Q: The target is a PilZ domain-containing protein from Pseudomonadaceae, with this sequence: MVGKSVQATMLVPRSNGRGLIFSEVRVVRAFDYPIAGRSFRFAIHPPVAPLGRVAYVISEFKTGRQCGLLHMKAKRRLISAAERHLAEVVRVQGETELVRLIEQTQAEGTLNDY

The starting design is an 80-residue minibinder: DDYDLMMAVMEKLLNKEPKLNKPVSIVVEFEGKTYNVEAKVIKDSDGKLIVKAKLTIDGEEKVYAIYPDKFEEELKASLN

Backbone model:
């Protein structure tokens, strides 16, 4: 983990909240990840409600937007697992398009600051 | 439906004439269940009104952040 203290909680959108309802979740890990020369913060947290065999969710920190799911239970490798997932997302979507989507979502509204 | 429950919370909150940053305790009955809610009106980073609501569901405290939607104008009027 590089740098600052981990935020204790964050807000994430509820799927049936019509864009207006957010839940508070405990942040288990947070990390900064470079995409196209820009740095973005991501958080790893438990799912809002039980979700099959999913153990953790990866969310973009400022908006709470879900970026991936993790099935591993061991906490010591969570950041590495999340980074591998993000690298795959970057490979599939392209750096420029992914940054555009993240920044577009952030411009629509942010609830979490760091 | 989370939306309907939270709008019921909003209605009860308005009846208490809330003030900015002041917690209010309310009781909400919804779909045969009773919720004890601690709610507070705050502003988000863009200055928009948001309600933070703490409820106990199945023995676990849960915290929600709720934009007032259709109640926004009533909430603004109440905050004076």
């Amino acid at each position: 983990m590089v740098g600052k203290s981990v935020q204790a909680t964050m807000l994430v959108p509820r799927s049936n909240g019509r864009g207006l309802i957010f839940s508070e979740v405990r942040v288990v890990r947070a990390f900064d990840y470079p995409i196209a020369g820009r740095s973005f913060r991501f958080a790893i947290h438990p799912p809002v409600a039980p979700l099959g065999r999913v153990a953790y969710v990866i969310s973009e920190f400022k908006t709470g937007r879900q970026c991936g799911l993790l099935h591993m239970k061991a906490k010591r490798r969570l950041i590495s697992a999340a980074e591998r997932h993000l690298a795959e997302v970057v490979r599939v979507q392209g750096e420029t398009e992914l940054v555009r989507l993240i920044e577009q979502t952030q411009a629509e509204g942010t609830l979490n600051d760091y | 439906d989370d939306y309907d429950l939270m709008m019921a919370v909003m209605e009860k909150l308005l009846n208490k004439e809330p003030k900015l940053n002041k917690p209010v305790s309310i009781v909400v009955e919804f779909e045969g269940k009773t919720y004890n809610v601690e709610a507070k009106v705050i502003k988000d980073s863009d200055g928009k009104l948001i309600v933070k609501a703490k409820l106990t569901i199945d023995g676990e405290e849960k915290v929600y952040a709720i934009y007032p939607d259709k109640f926004e104008e009533e909430l603004k009027a109440s905050l004076n």

A: All the structures and binding outcomes discussed here are computed, and none is measured.

Q: What does D2E/Y64L do to the binder?

A: It is expected to enhance affinity. In the binder's first helix, E2 keeps the salt bridge that D2 makes with target R14, though it gives up contact with target N16. On strand 4, Y64 only grazes the target, whereas L64 packs against its I21 and S23. Binder Y67 also stops packing against target L20. A smaller hydrophobic side chain may fit better at 64, but neither edit can be credited alone. This candidate becomes the parent sequence.

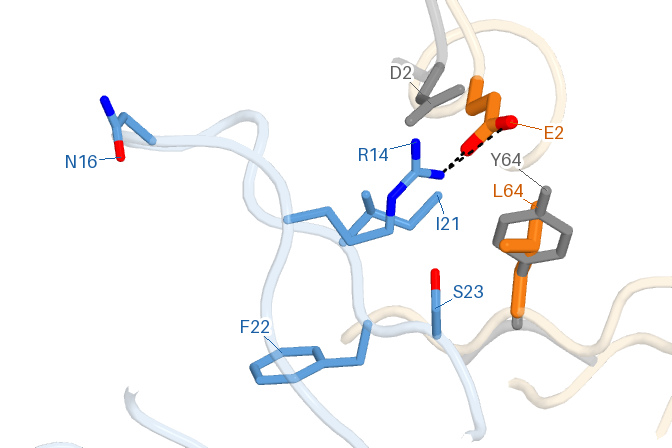
D2E/Y64L is shown with target R14, N16, I21, F22 and S23, with old side chains gray, new ones orange and target residues blue. Throughout, dashed lines are the polar contacts of just the one model drawn; the text goes by what most predictions agree on, which may be fewer bonds.

Q: What about K48E, on strand 3?

A: Predicted binding is weaker. Binder K48 lightly brushes target E108, while E48 has no lasting target contact. Placing a negative charge near that glutamate may be the cost, and a salt bridge gained between binder D1 and target R18 does not make up for it. The parent sequence keeps K48.

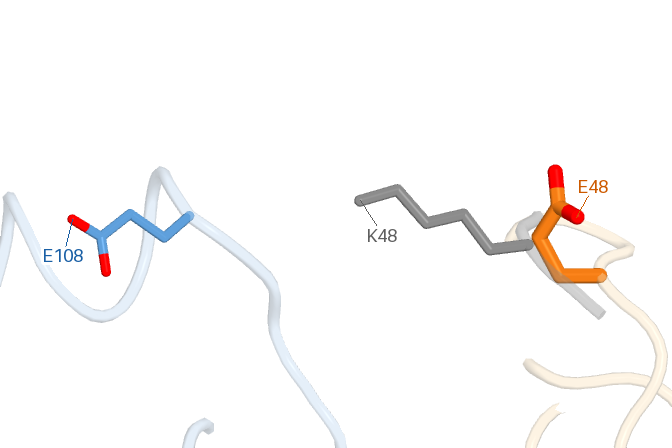
K48E is shown with target E108.

Q: How does M6H/D69P fare?

A: It comes out far behind in the prediction. In the parent sequence, M6 in the first helix rests against target I21, and loop residue D69 has no stable partner on the target. The candidate has no reliable bound pose, so its contacts cannot be read. Histidine may suit the hydrophobic contact poorly, or proline may distort the loop, but the two effects cannot be separated. Neither edit is kept.

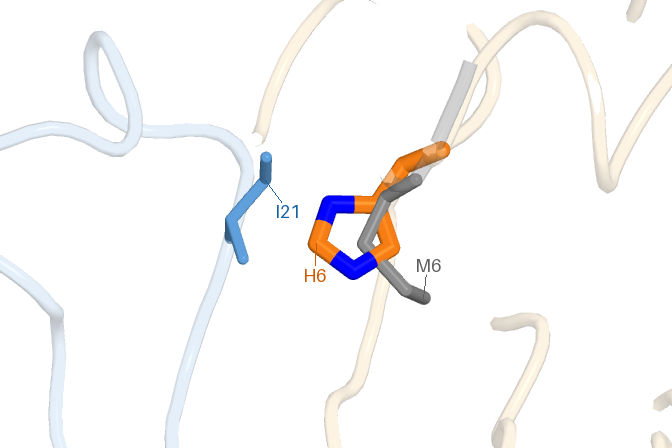
M6H is shown with target I21.

Q: And A65Y, on strand 4?

A: It is computed to be strongly unfavorable. Binder A65 pairs its backbone with target F22, on a strand, and sets its methyl group against target L11. With tyrosine there, the binder cannot be placed with confidence. Backbone pairing holds the chains close together, which probably leaves too little room for a ring. A65 stays.

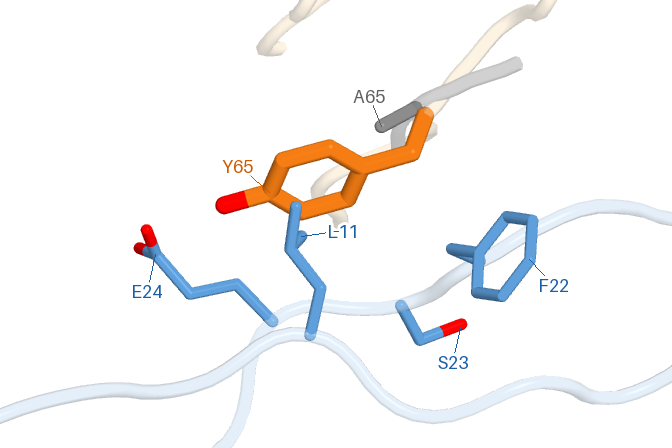
A65Y, laid onto the parent sequence's pose, is shown with target L11, F22, S23 and E24.

Q: What happens with D69Y?

A: It is expected to reduce affinity and is dropped. Neither aspartate nor tyrosine holds a steady target contact from this loop position. Elsewhere, binder D1 gains a salt bridge with target R18, binder D44 meets target T110, and binder K48 hydrogen-bonds to the backbone of target E108. These gains leave the outcome unexplained.

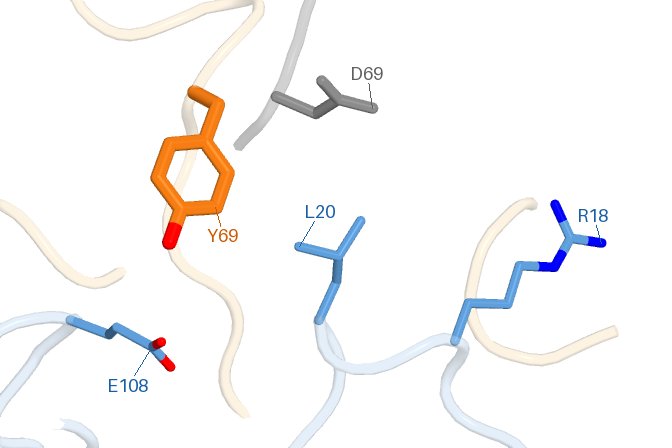
D69Y is shown with target R18, L20 and E108.

Q: What is the effect of D44H, on strand 2?

A: Predicted binding is about the same. Binder D44 only skims target T110 and L111, while H44 packs against target L111 and N112 and hydrogen-bonds to the L111 backbone. Binder S45 gains hydrogen bonds to target D113 and binder D1 pairs with target R18, but binder L64 loses its packing with target S23. The added contacts bring no clear net benefit, so the parent sequence is unchanged.

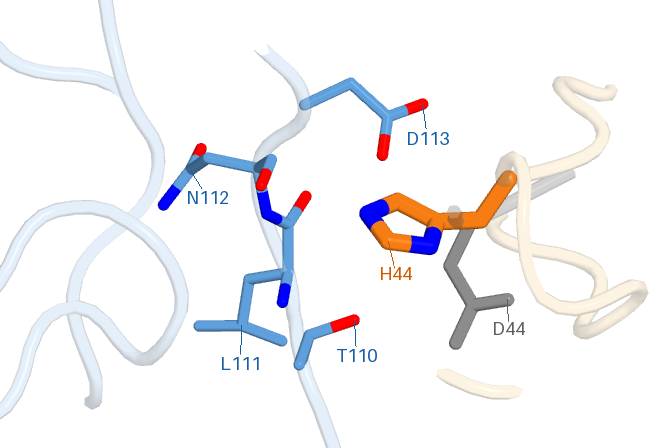
D44H is shown with target T110, L111, N112 and D113.

Q: How does V63L compare?

A: It comes out behind in the prediction. Both residues make a backbone hydrogen bond with target E24 and pack against it, but the neighboring binder L64 loses its packing with target S23. Valine branches close to the backbone and favors strand geometry, so it may hold strand 4 in better shape. V63 is retained.

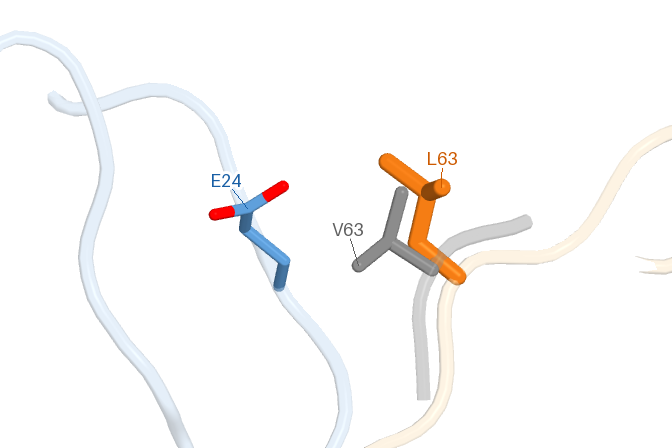
V63L is shown with target E24.

Q: What does E2W/Y67Q do?

A: The pair is computed to be unfavorable. Binder W2 lies against target R14 but cannot make the salt bridge of E2. In the loop after strand 4, Y67 packs against target F22 and L111. Q67 keeps F22 and loses L111, while adding packing and a backbone hydrogen bond with target L20. Binder D1 and S45 gain polar contacts with target R18 and D113, respectively. Losing either the charge at 2 or the ring at 67 could be responsible, and neither edit carries forward.

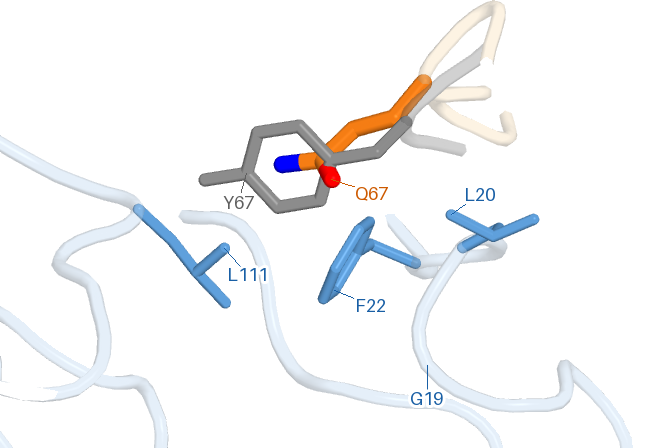
Y67Q is shown with target G19, L20, F22 and L111.

Q: And D69R?

A: Predicted binding is weaker. Binder R69 reaches target L20, where D69 has no persistent contact. Binder D44 and S45 gain packing with target T110 and D113, while binder L64 loses it with target S23. Every replacement tried at 69 removes a negative charge, so aspartate may help through longer-range attraction to target R18 or by supporting its own loop. The contacts establish neither idea. D69 stays.

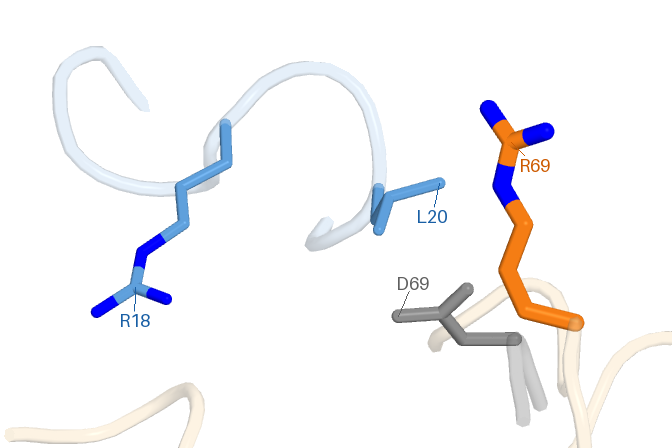
D69R is shown with target R18 and L20.

Q: What comes of L64M?

A: It comes out ahead in the prediction. Binder L64 packs against target I21 and S23, whereas M64 makes only light contact with those residues and target F22. The gains appear farther along the binder, where I66 and Y67 now pack against target L20. Flexible, unbranched methionine may let this stretch settle more comfortably along the target. The parent sequence now carries E2 and M64.

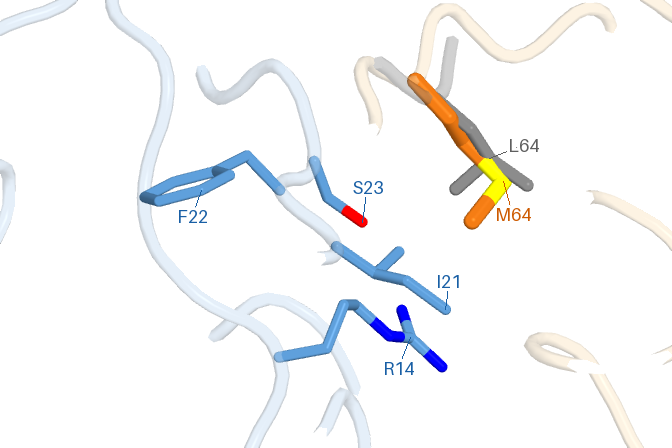
L64M is shown with target R14, I21, F22 and S23.

Q: What about Y67F?

A: It is expected to reduce affinity sharply. Like tyrosine, F67 makes a backbone hydrogen bond with target L20 and packs against target L20, F22 and L111. However, binder S45 loses its hydrogen bonds to target T110, although it gains one to target D113 and binder M6 meets target I21. Since the edit removes only a hydroxyl, that group may help organize the interface around the target's T110 loop. Y67 is kept.

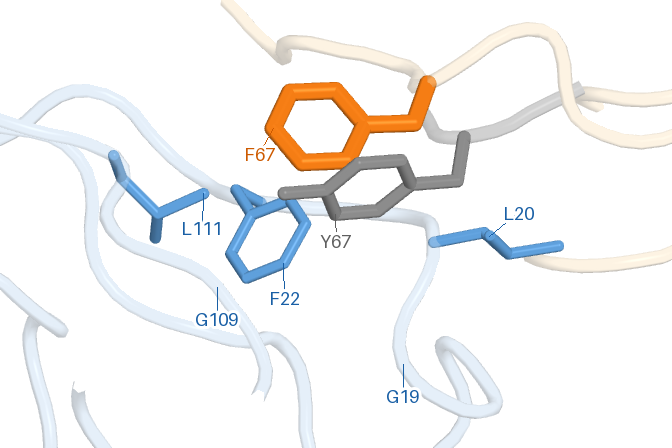
Y67F is shown with target G19, L20, F22, G109 and L111.

Q: How does Y67A fare?

A: Predicted binding is much weaker. Binder A67 retains the backbone bond and packing with target L20, but no longer reaches target F22 or L111. Binder S45 again loses hydrogen bonds to target T110. New packing of binder M6 with target I21, and of binder A65 with target F22, apparently cannot replace what the ring and hydroxyl provide. The edit is set aside.

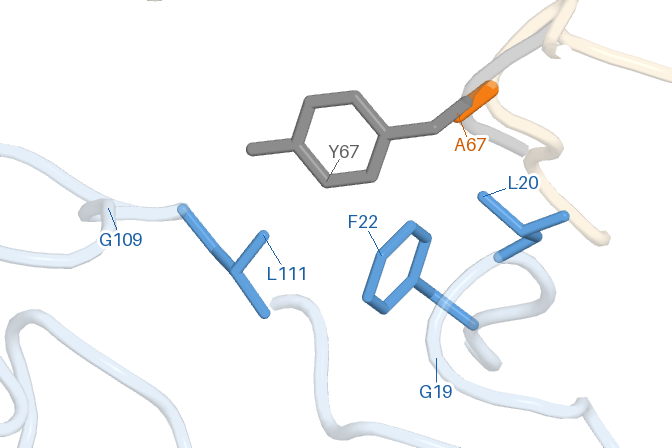
Y67A is shown with target G19, L20, F22, G109 and L111.

Q: What is the result of D44K/A65M?

A: This candidate is computed to be highly unfavorable. In the parent sequence, D44 just brushes target G109 and T110, while A65 sits against target L11 and pairs with the target F22 backbone. No dependable pose emerges for the candidate. Crowding at 65 would agree with A65Y, though the lysine may also contribute. Both edits are dropped.

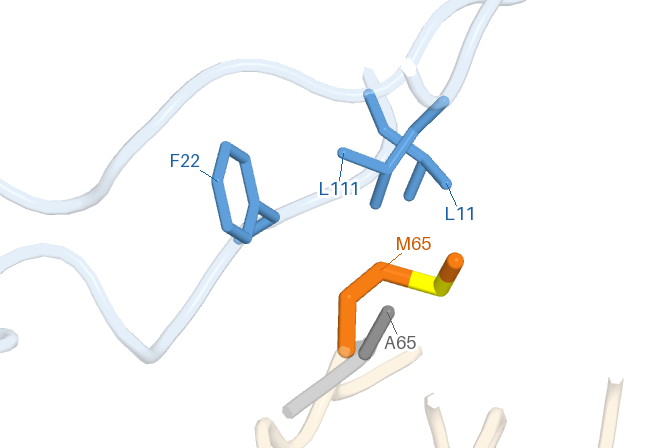
A65M, laid onto the parent sequence's pose, is shown with target L11, F22 and L111.

Q: And E2D/Y67V?

A: It comes out behind in the prediction. Binder D2 still forms the salt bridge with target R14. V67 keeps its contacts with target L20 but loses target F22 and L111, and the hydrogen bonds from binder S45 to target T110 disappear. Binder M6 and M64 gain packing with target I21 and R14, respectively. The losses resemble those of Y67A, although the paired edits prevent assigning the outcome to valine alone. The parent sequence stands.

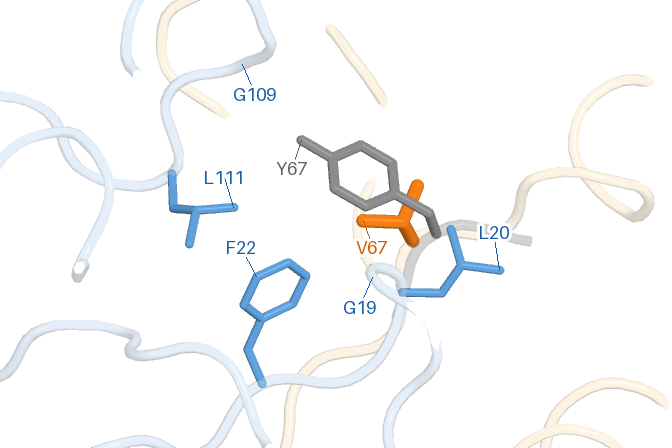
Y67V is shown with target G19, L20, F22, G109 and L111.

Q: What happens with E2Q/Y67F?

A: Predicted binding is far weaker. Neutral Q2 makes a hydrogen bond to target R14 in place of the salt bridge. F67 preserves the contacts with target L20, F22 and L111, and binder M6 gains target I21, but binder S45 once more loses its bonds to target T110. Y67F alone already carries a large predicted penalty, so the effect of E2Q is unclear. Neither is kept.

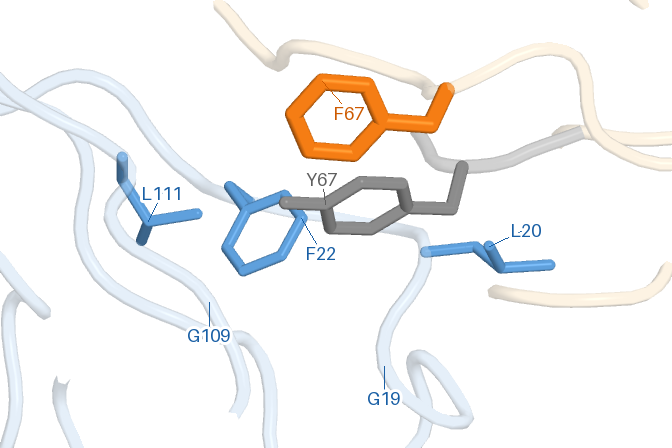
Y67F, from the E2Q/Y67F candidate, is shown with target G19, L20, F22, G109 and L111.

Q: What does A65G do?

A: It is expected to reduce affinity greatly. Glycine keeps the backbone bond with target F22 but has no side chain to meet target L11. Binder I50 also loses target L111, and binder S45 loses a backbone bond and packing with target T110. Binder Y3 and S45 pick up contacts with target L20 and D113. Alanine's methyl group probably fills a small space, and glycine's flexibility may loosen the strand as well. A65 remains.

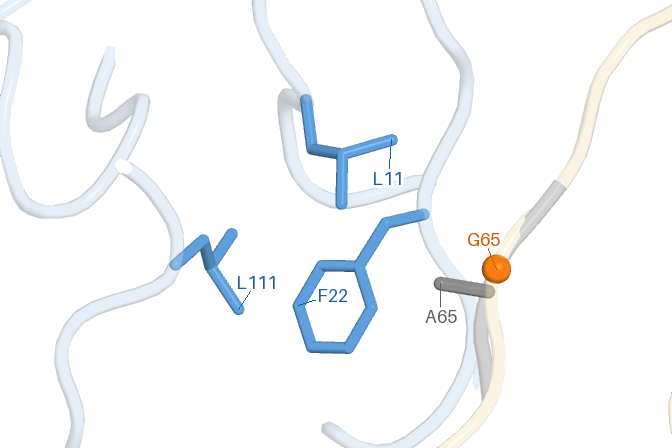
A65G is shown with target L11, F22 and L111.

Q: And A65L?

A: It falls far behind in the prediction and is not kept. Where alanine fits against target L11 and pairs with target F22, leucine yields no trustworthy bound arrangement. Together with the tyrosine, methionine and glycine candidates, this suggests a tight size requirement that hydrophobicity alone cannot satisfy.

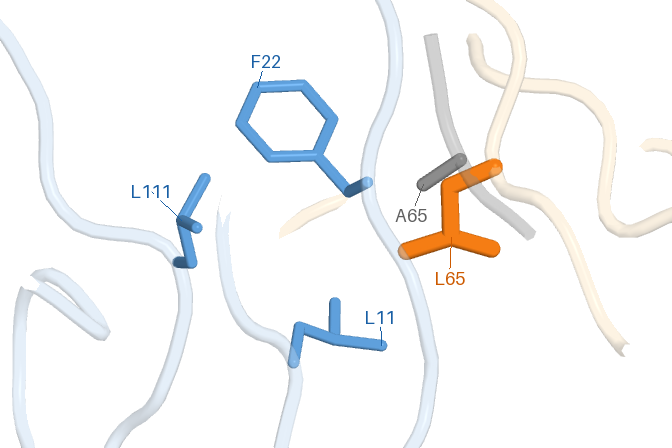
A65L, laid onto the parent sequence's pose, is shown with target L11, F22 and L111.

Q: How does D44L compare with the parent sequence?

A: It is computed to be favorable. Binder D44 hardly reaches target G109 and T110, whereas L44 packs along target T110, L111, N112 and D113. Binder S45 trades bonds to the target T110 backbone for bonds to target D113, and binder Y3 shifts from target R18 to L20. Leucine plausibly offers this loop a nonpolar surface while removing a negative charge near target D113. Histidine also reaches the loop, without predicted benefit in an earlier parent sequence, so reach and charge removal may not be enough. L44 is carried forward.

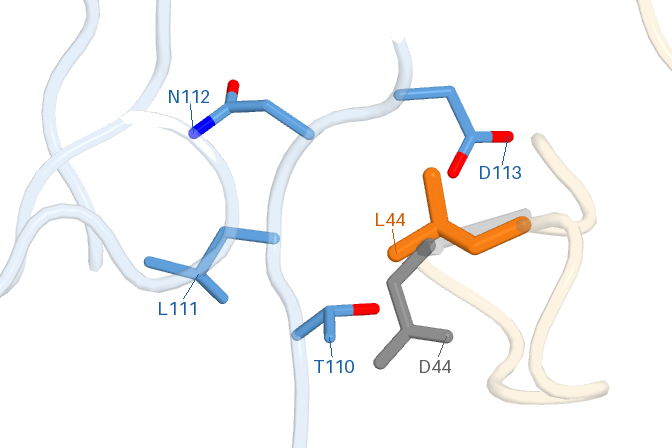
D44L is shown with target T110, L111, N112 and D113, with the old binder laid onto the new pose.

Q: Which candidate is best overall?

A: The one carrying D2E/D44L/Y64M relative to the start. Its predicted binding is much stronger than the starting design's, and its interface is modelled with confidence. Its sequence is: DEYDLMMAVMEKLLNKEPKLNKPVSIVVEFEGKTYNVEAKVIKLSDGKLIVKAKLTIDGEEKVMAIYPDKFEEELKASLN

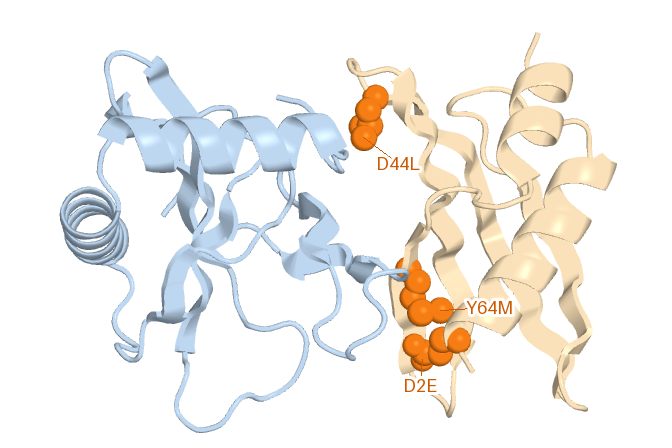
The whole final complex is shown with the target pale blue, the binder pale orange and side chains that differ from the start as orange spheres.

Q: What does this target want from a binder?

A: The predictions favor a binder strand that pairs with the target's strand, through backbone bonds from V63 to target E24 and from A65 to target F22. Valine is preferred over leucine at 63, and methionine over leucine at 64, beside target I21. Position 65 favors alanine, small enough to fit yet able to touch target L11. Binder Y3, I50 and I66 add packing across target L20, I21 and F22.

Along the target's T110 to D113 loop, the predictions favor leucine at binder position 44, with hydrogen bonds from binder S45 and D46. Position 67 favors tyrosine. In the final model it packs against target F22 and L111 and hydrogen-bonds to the target T110 backbone, which may explain why phenylalanine substitutes poorly. Salt bridges join binder E2 to target R14 and binder K52 to target E24.

The predictions argue against bulky residues or glycine at 65, replacing Y67, glutamate at 48, and exchanging D69 for tyrosine or arginine, even where such edits add contacts elsewhere.